A binder for this site has to solve two chemical problems at once: covering a small greasy patch on a helix, and accommodating the arginines and lysines around it, whose long hydrocarbon stems end in positive charges. The target was the CRISPR-associated endoribonuclease Cas2 from Dethiosulfovibrio salsuginis, and the starting design was an 84-residue minibinder.

Target sequence: MIGMKSFYLVGYDIVSDKRRSKVASIMESFGYRVQYSLFECRLDRRDFGSMVKQLAPYVDKGQGDSIRIYRLCEACVSKAMYYGACPDPWERPEIII

Starting binder sequence: MLKLIEANIDEDMGILTFENENGDKLLVTAWKEGDEYELAIIAVNGKPVDGDVSFEEEDFKATASKLGISADEVYRKVKEVFNR

A model of the two together, with the target as the first chain:
């Protein structure tokens, strides 16, 4: 259990600039920023719980804040395609544009 | 009486919110391992719990008991949600 990591794609839409900056800072400690509000994270169960725990105070549902978390299998992640600037082309050699 | 207010689950993991009779809210992360469930309380009434996240059953029971919540009832409701 501990040490087994799953891949998470985490995106957010936070209305307040102050809360959004805090959310981004938290996400940078848990994952790799691939877009302004989109992070790729590899987390075991403890770190996933810690991430959600730290994010919770900064998501105001009443103001329309949202966070989306997609747990993806590694095989599915390796098939990802993108166009344009690639933050880490070494991890996705099949897609070089 | 314990109420399940919100559940975000997939086949073997979830983030759930429970509410007791007093209106206290528990934010719980859960993992299904076969027929077993590992639970951690990560926030109480919107405040993150102190220290590292713990999946130890004894820690879960201690926190639930402090809030007047039956740990067995939480496990039962978690099982029901994952088996819908």

All structures and changes in binding described here were computed, not measured. Each variant was made from, and compared with, the best design up to that point, called the template. Substitutions were always in the binder.

The first variant had arginine in place of Glu6, a strand residue that formed a salt bridge with the target's Lys61. This substitution was predicted to impair binding, and it was not kept. The arginine put positive charge beside Lys61, presumably turning attraction into repulsion, and the binder's Met13 also lost contact with the target's Tyr8.

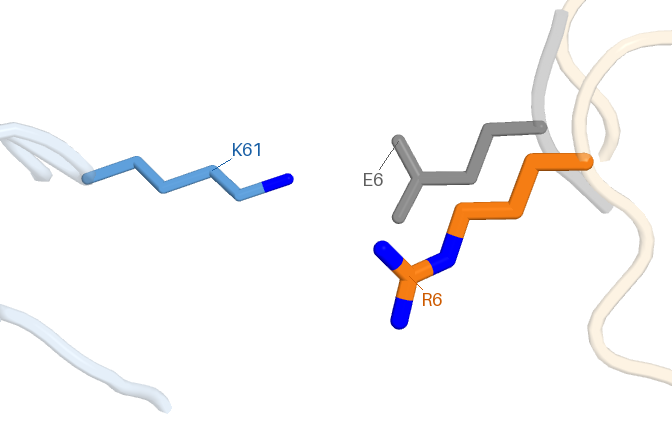
Arginine in place of Glu6 near the target's Lys61, with the old side chain in gray, the new one in orange and target residues in blue. Dashes in these pictures mark polar contacts in a single prediction; only those that persist from model to model count as bonds in the text.

Next came tyrosine in place of Glu6, together with arginine in place of Asp52, a loop residue that grazed the target's Arg46. Here predicted binding got far worse, and the template stood. The complex could not be modelled reliably. Removing two acids and adding a base may have suited this positive surface poorly, but the effects could not be separated.

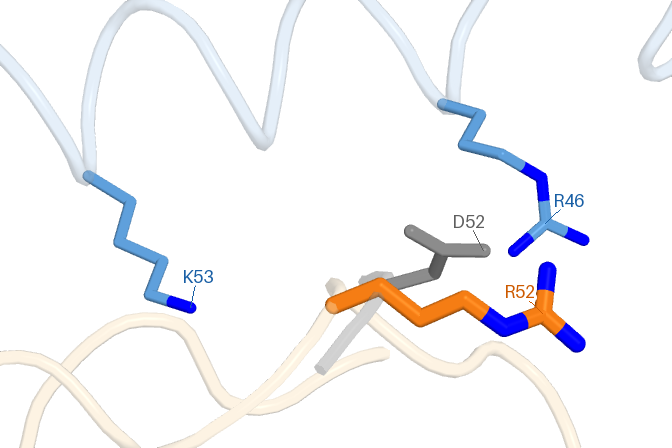
Arginine in place of Asp52, with the target's Arg46 and Lys53.

Valine was then tried in place of Trp31, a strand residue whose rings lay against the target's Arg45 and Phe48. Predicted affinity was reduced, so tryptophan stayed. No dependable binding arrangement emerged, but valine was plausibly too small to cover both the arginine's stem and the phenyl ring.

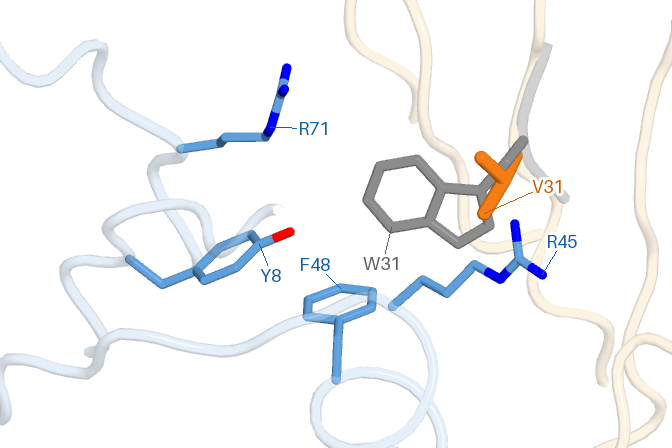
Valine in place of Trp31, with the target's Tyr8, Arg45, Phe48 and Arg71.

Another variant put threonine in place of the same Trp31 and tyrosine in place of Asp50, a loop residue at the fringe of the target's Lys53. Its computed affinity fell below the template's, and it was dropped. The binder's placement was again uncertain. Threonine is about as small as valine and may have left the same gap, though the lost acid could also have mattered.

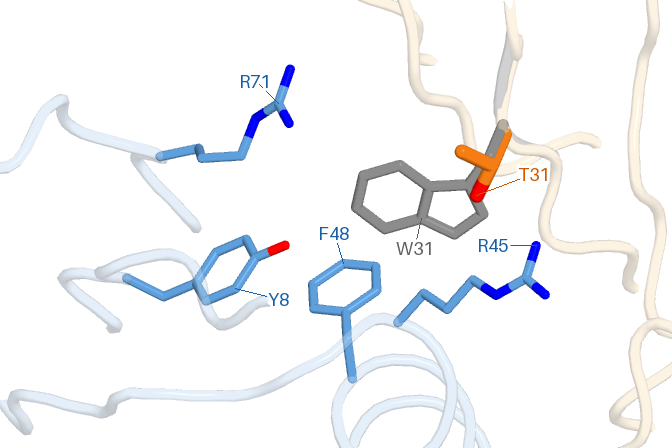
Threonine in place of Trp31, with the target's Tyr8, Arg45, Phe48 and Arg71.

Tyrosine in place of Phe55 altered a loop residue that rested against the target's Arg45. The substitution was predicted to improve binding, and this variant became the template. The ring still lay against Arg45, so the contacts did not explain the gain, although a hydroxyl may have suited the polar surroundings.

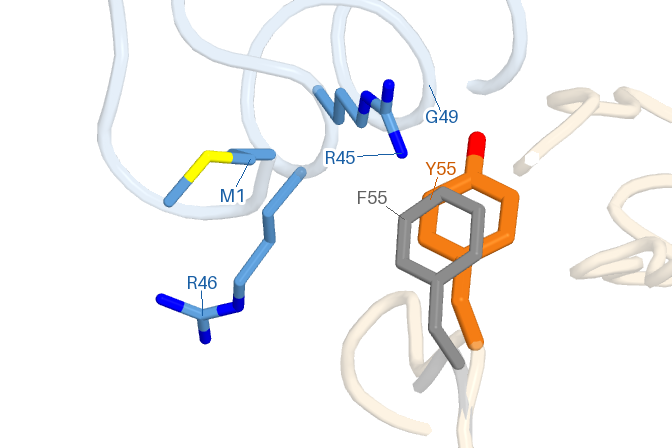
Tyrosine in place of Phe55, with the target's Met1, Arg45, Arg46 and Gly49.

Two strand positions changed next, with lysine in place of Asn20, which had no lasting target contact, and valine in place of Thr29, which brushed the target's Gly49. With this pair, modelled binding got better, and both were carried forward. Lys20 made no lasting contact either, but Val29 settled against the target's Phe48, and the binder's Tyr55 gained a hydrogen bond to the backbone of the target's Arg45. Exchanging threonine's hydroxyl for a methyl beside a phenyl ring was the likelier cause, though it was never tested alone.

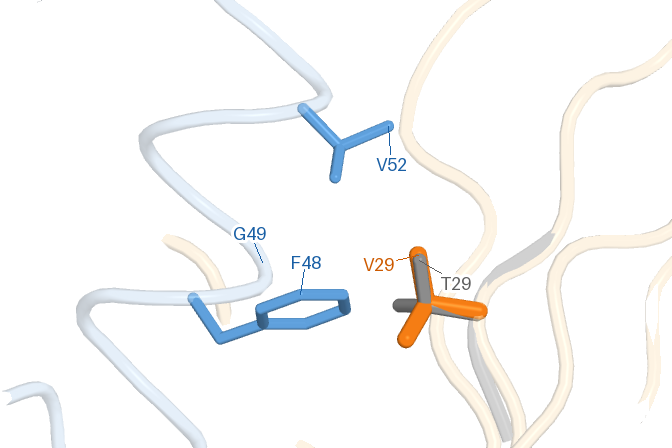
Valine in place of Thr29, with the target's Phe48, Gly49 and Val52.

The following variant combined valine in place of Ile42, a strand residue touching the target's Val52 and Lys53, with alanine in place of Tyr55, the partner of the target's Arg45. Affinity was predicted to be reduced, and the template was retained. Ala55 no longer held the target, and the binder's Trp31 lost the target's Phe48. Val42 reached only Lys53, while the binder's Leu27 and Val53 picked up the target's Val52 and Lys53, respectively. Losing tyrosine's ring and hydrogen bond seemed the larger cost.

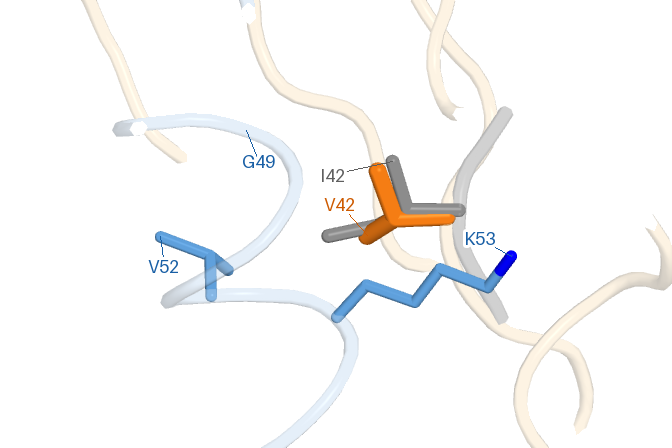
Valine in place of Ile42, with the target's Gly49, Val52 and Lys53.

One loop then received leucine in place of Val49, whose backbone hydrogen-bonded to the target's Lys53, and proline in place of Val53, which lay over the target's Gly49 and Ser50. Computed affinity dropped far below the template's, and neither was kept. Both positions retained their contacts, leaving the loss unexplained. Proline restricts the backbone and might have strained the loop.

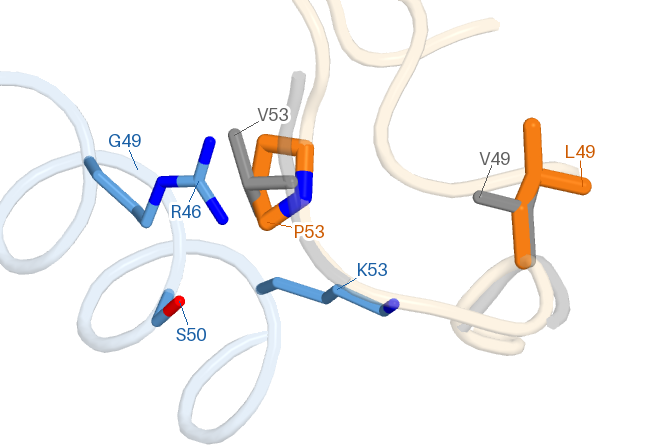
Proline in place of Val53 and leucine in place of Val49, with the target's Arg46, Gly49, Ser50 and Lys53.

Isoleucine in place of Met13, a strand residue touching the target's Tyr8, Phe48 and Arg71, was paired with another try of valine in place of Ile42. Together they were predicted to improve binding, giving a new template. Ile13 kept methionine's partners, perhaps benefiting from being less flexible and well suited to a strand. Val42 again gave up the target's Val52, and the binder's Leu27 again took it over. The credit could not be divided between the substitutions.

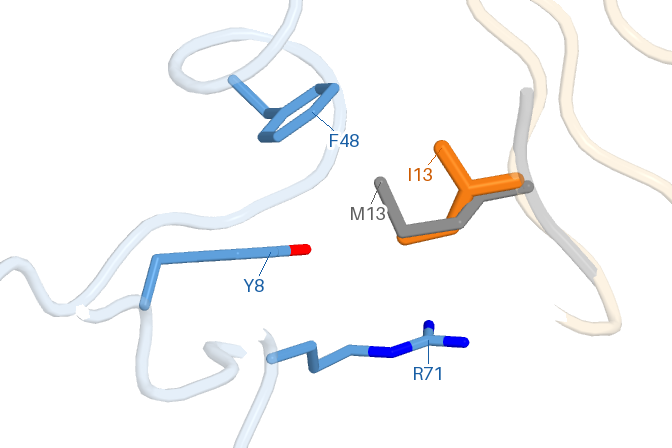
Isoleucine in place of Met13, with the target's Tyr8, Phe48 and Arg71.

Phenylalanine in place of Trp31 revisited the contact with the target's Arg45 and Phe48. This time predicted binding stayed about where it was, and so did the template. Phe31 touched both residues, and the binder's Val29 additionally met the target's Gly49. Set beside valine and threonine, this suggested that a sizeable aromatic face mattered more than tryptophan itself.

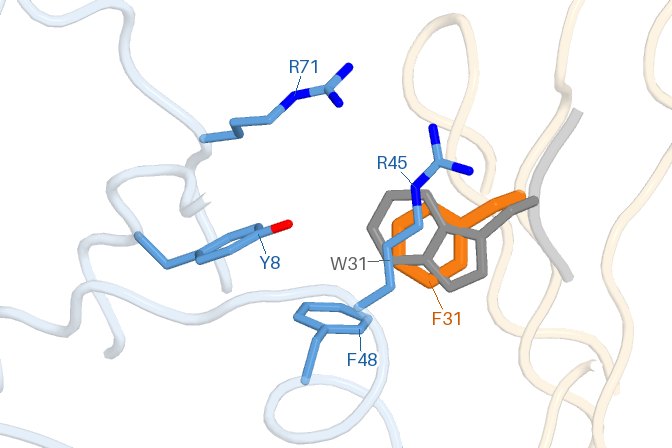
Phenylalanine in place of Trp31, with the target's Tyr8, Arg45, Phe48 and Arg71.

Leucine in place of Ile5 changed a strand residue with no persistent target contact. Expected affinity was essentially unchanged, and isoleucine remained. Leucine also stayed clear of the target, and a new salt bridge between the binder's Asp12 and the target's Arg45 brought no evident benefit.

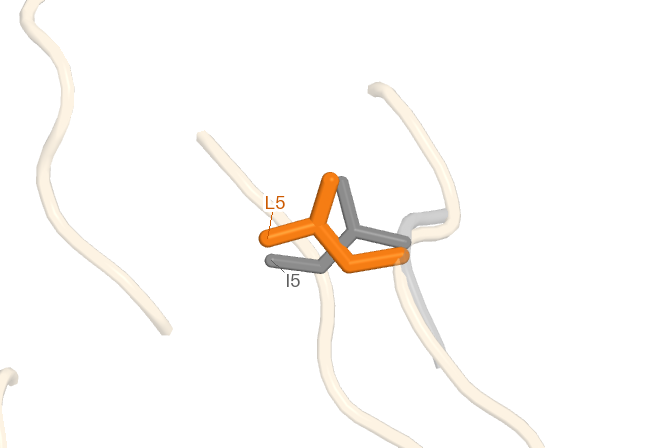
Leucine in place of Ile5, with no target residue close enough to be drawn.

Phenylalanine in place of Trp31, over the target's Arg45 and Phe48, was then combined with isoleucine in place of Phe60, a helix residue outside the interface. The variant roughly matched the template in computed affinity and did not replace it. Phe31 behaved as before and Ile60 made no lasting target contact, so the helix substitution appeared to be tolerated.

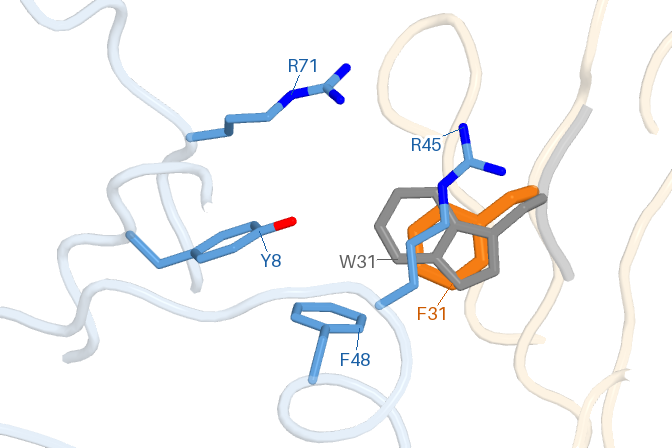
Phenylalanine in place of Trp31, with the target's Tyr8, Arg45, Phe48 and Arg71.

Aspartate in place of Glu6, the partner of the target's Lys61, came with isoleucine in place of Val42, which touched the target's Lys53. The pair was predicted to impair binding and was discarded. Asp6 kept the salt bridge. Ile42 regained the target's Val52, but the binder's Leu27 lost it, hinting that these two side chains competed for the same space.

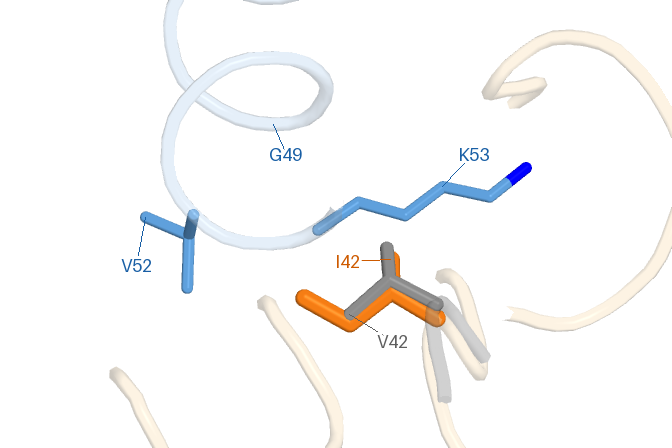
Isoleucine in place of Val42, with the target's Gly49, Val52 and Lys53.

Methionine in place of Ile15, a strand residue against the target's Phe48 and Val52, was tried with tryptophan in place of Asp50, at the edge of the target's Lys53. For this combination, modelled binding got worse, leaving the template as it was. Met15 kept Val52 but lost Phe48, and Trp50, for all its bulk, only skimmed Lys53. Either the uncovered ring or the missing negative charge could have been responsible.

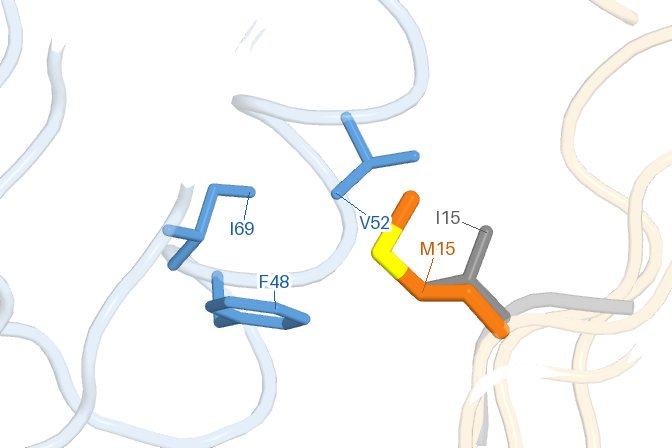
Methionine in place of Ile15, with the target's Phe48, Val52 and Ile69.

Histidine in place of Tyr55 changed the residue that both leaned on the target's Arg45 and hydrogen-bonded to its backbone. Predicted affinity was greatly reduced, and tyrosine stayed. His55 left Arg45 for the target's Ile2, while the binder's Trp31 gained the target's Gly49. Since phenylalanine had also held Arg45, the smaller, more polar histidine ring was apparently a poor fit for that surface.

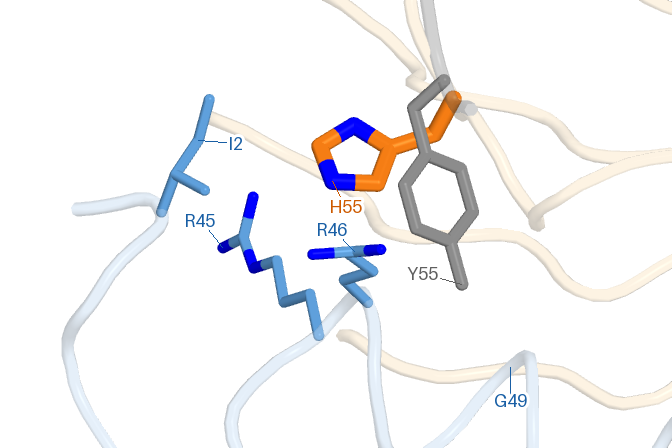
Histidine in place of Tyr55, with the target's Ile2, Arg45, Arg46 and Gly49.

Aspartate in place of both Glu6 and Glu33 shortened the strand acids paired with the target's Lys61 and Arg45, respectively. Computed affinity about matched the template's, and the glutamates were kept. Asp33 preserved its salt bridge, whereas Asp6 only just reached Lys61. That tolerance suggested that restoring Ile42 had been the costlier part of the earlier pair containing Asp6.

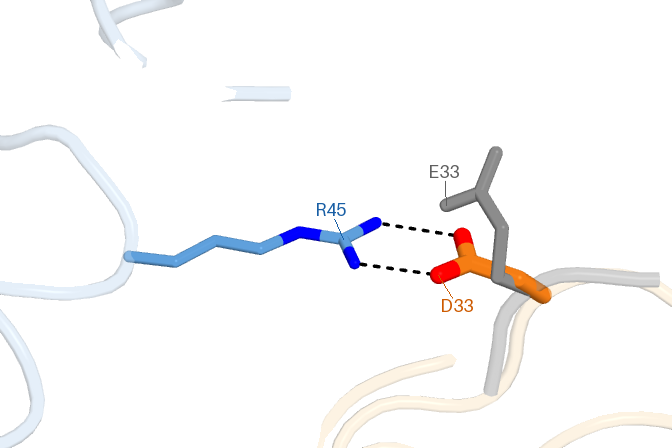
Aspartate in place of Glu33, with the target's Arg45.

The best design overall therefore carried Ile13, Lys20, Val29, Val42 and Tyr55. It was predicted to bind far better than the starting design, and its interface was modelled with confidence.

Final binder sequence: MLKLIEANIDEDIGILTFEKENGDKLLVVAWKEGDEYELAIVAVNGKPVDGDVSYEEEDFKATASKLGISADEVYRKVKEVFNR

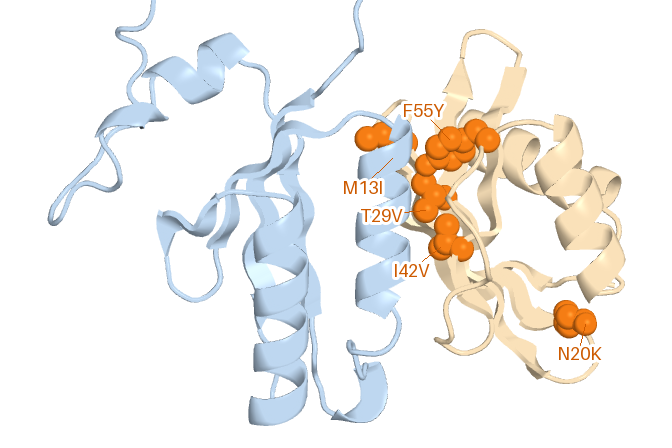
The final complex, with the target in pale blue, the binder in pale orange and side chains that differ from the start as orange spheres.

For this target, the predictions favored covering its Phe48 and Val52 with aliphatic side chains from the binder's strands: Ile13, Ile15, Leu27 and Val29, with a compact valine at 42 apparently leaving room for Leu27. The target's Arg45 was best served by tryptophan or phenylalanine at binder position 31 and tyrosine at 55. Around the edge, binder acids at 6, 12, 33 and 38 met the target's Lys61, Arg71 and Arg45, with aspartate tolerated at 6 and 33, while the backbone of binder residues 49 and 51 held the target's Lys53. The predictions argued against positive charge at binder position 6, small side chains at 31 and histidine at 55. Less certainly, because they were tested only in pairs, they also disfavored alanine at 55, methionine at 15, replacing the acids at 50 and 52, and putting leucine at 49 with proline at 53.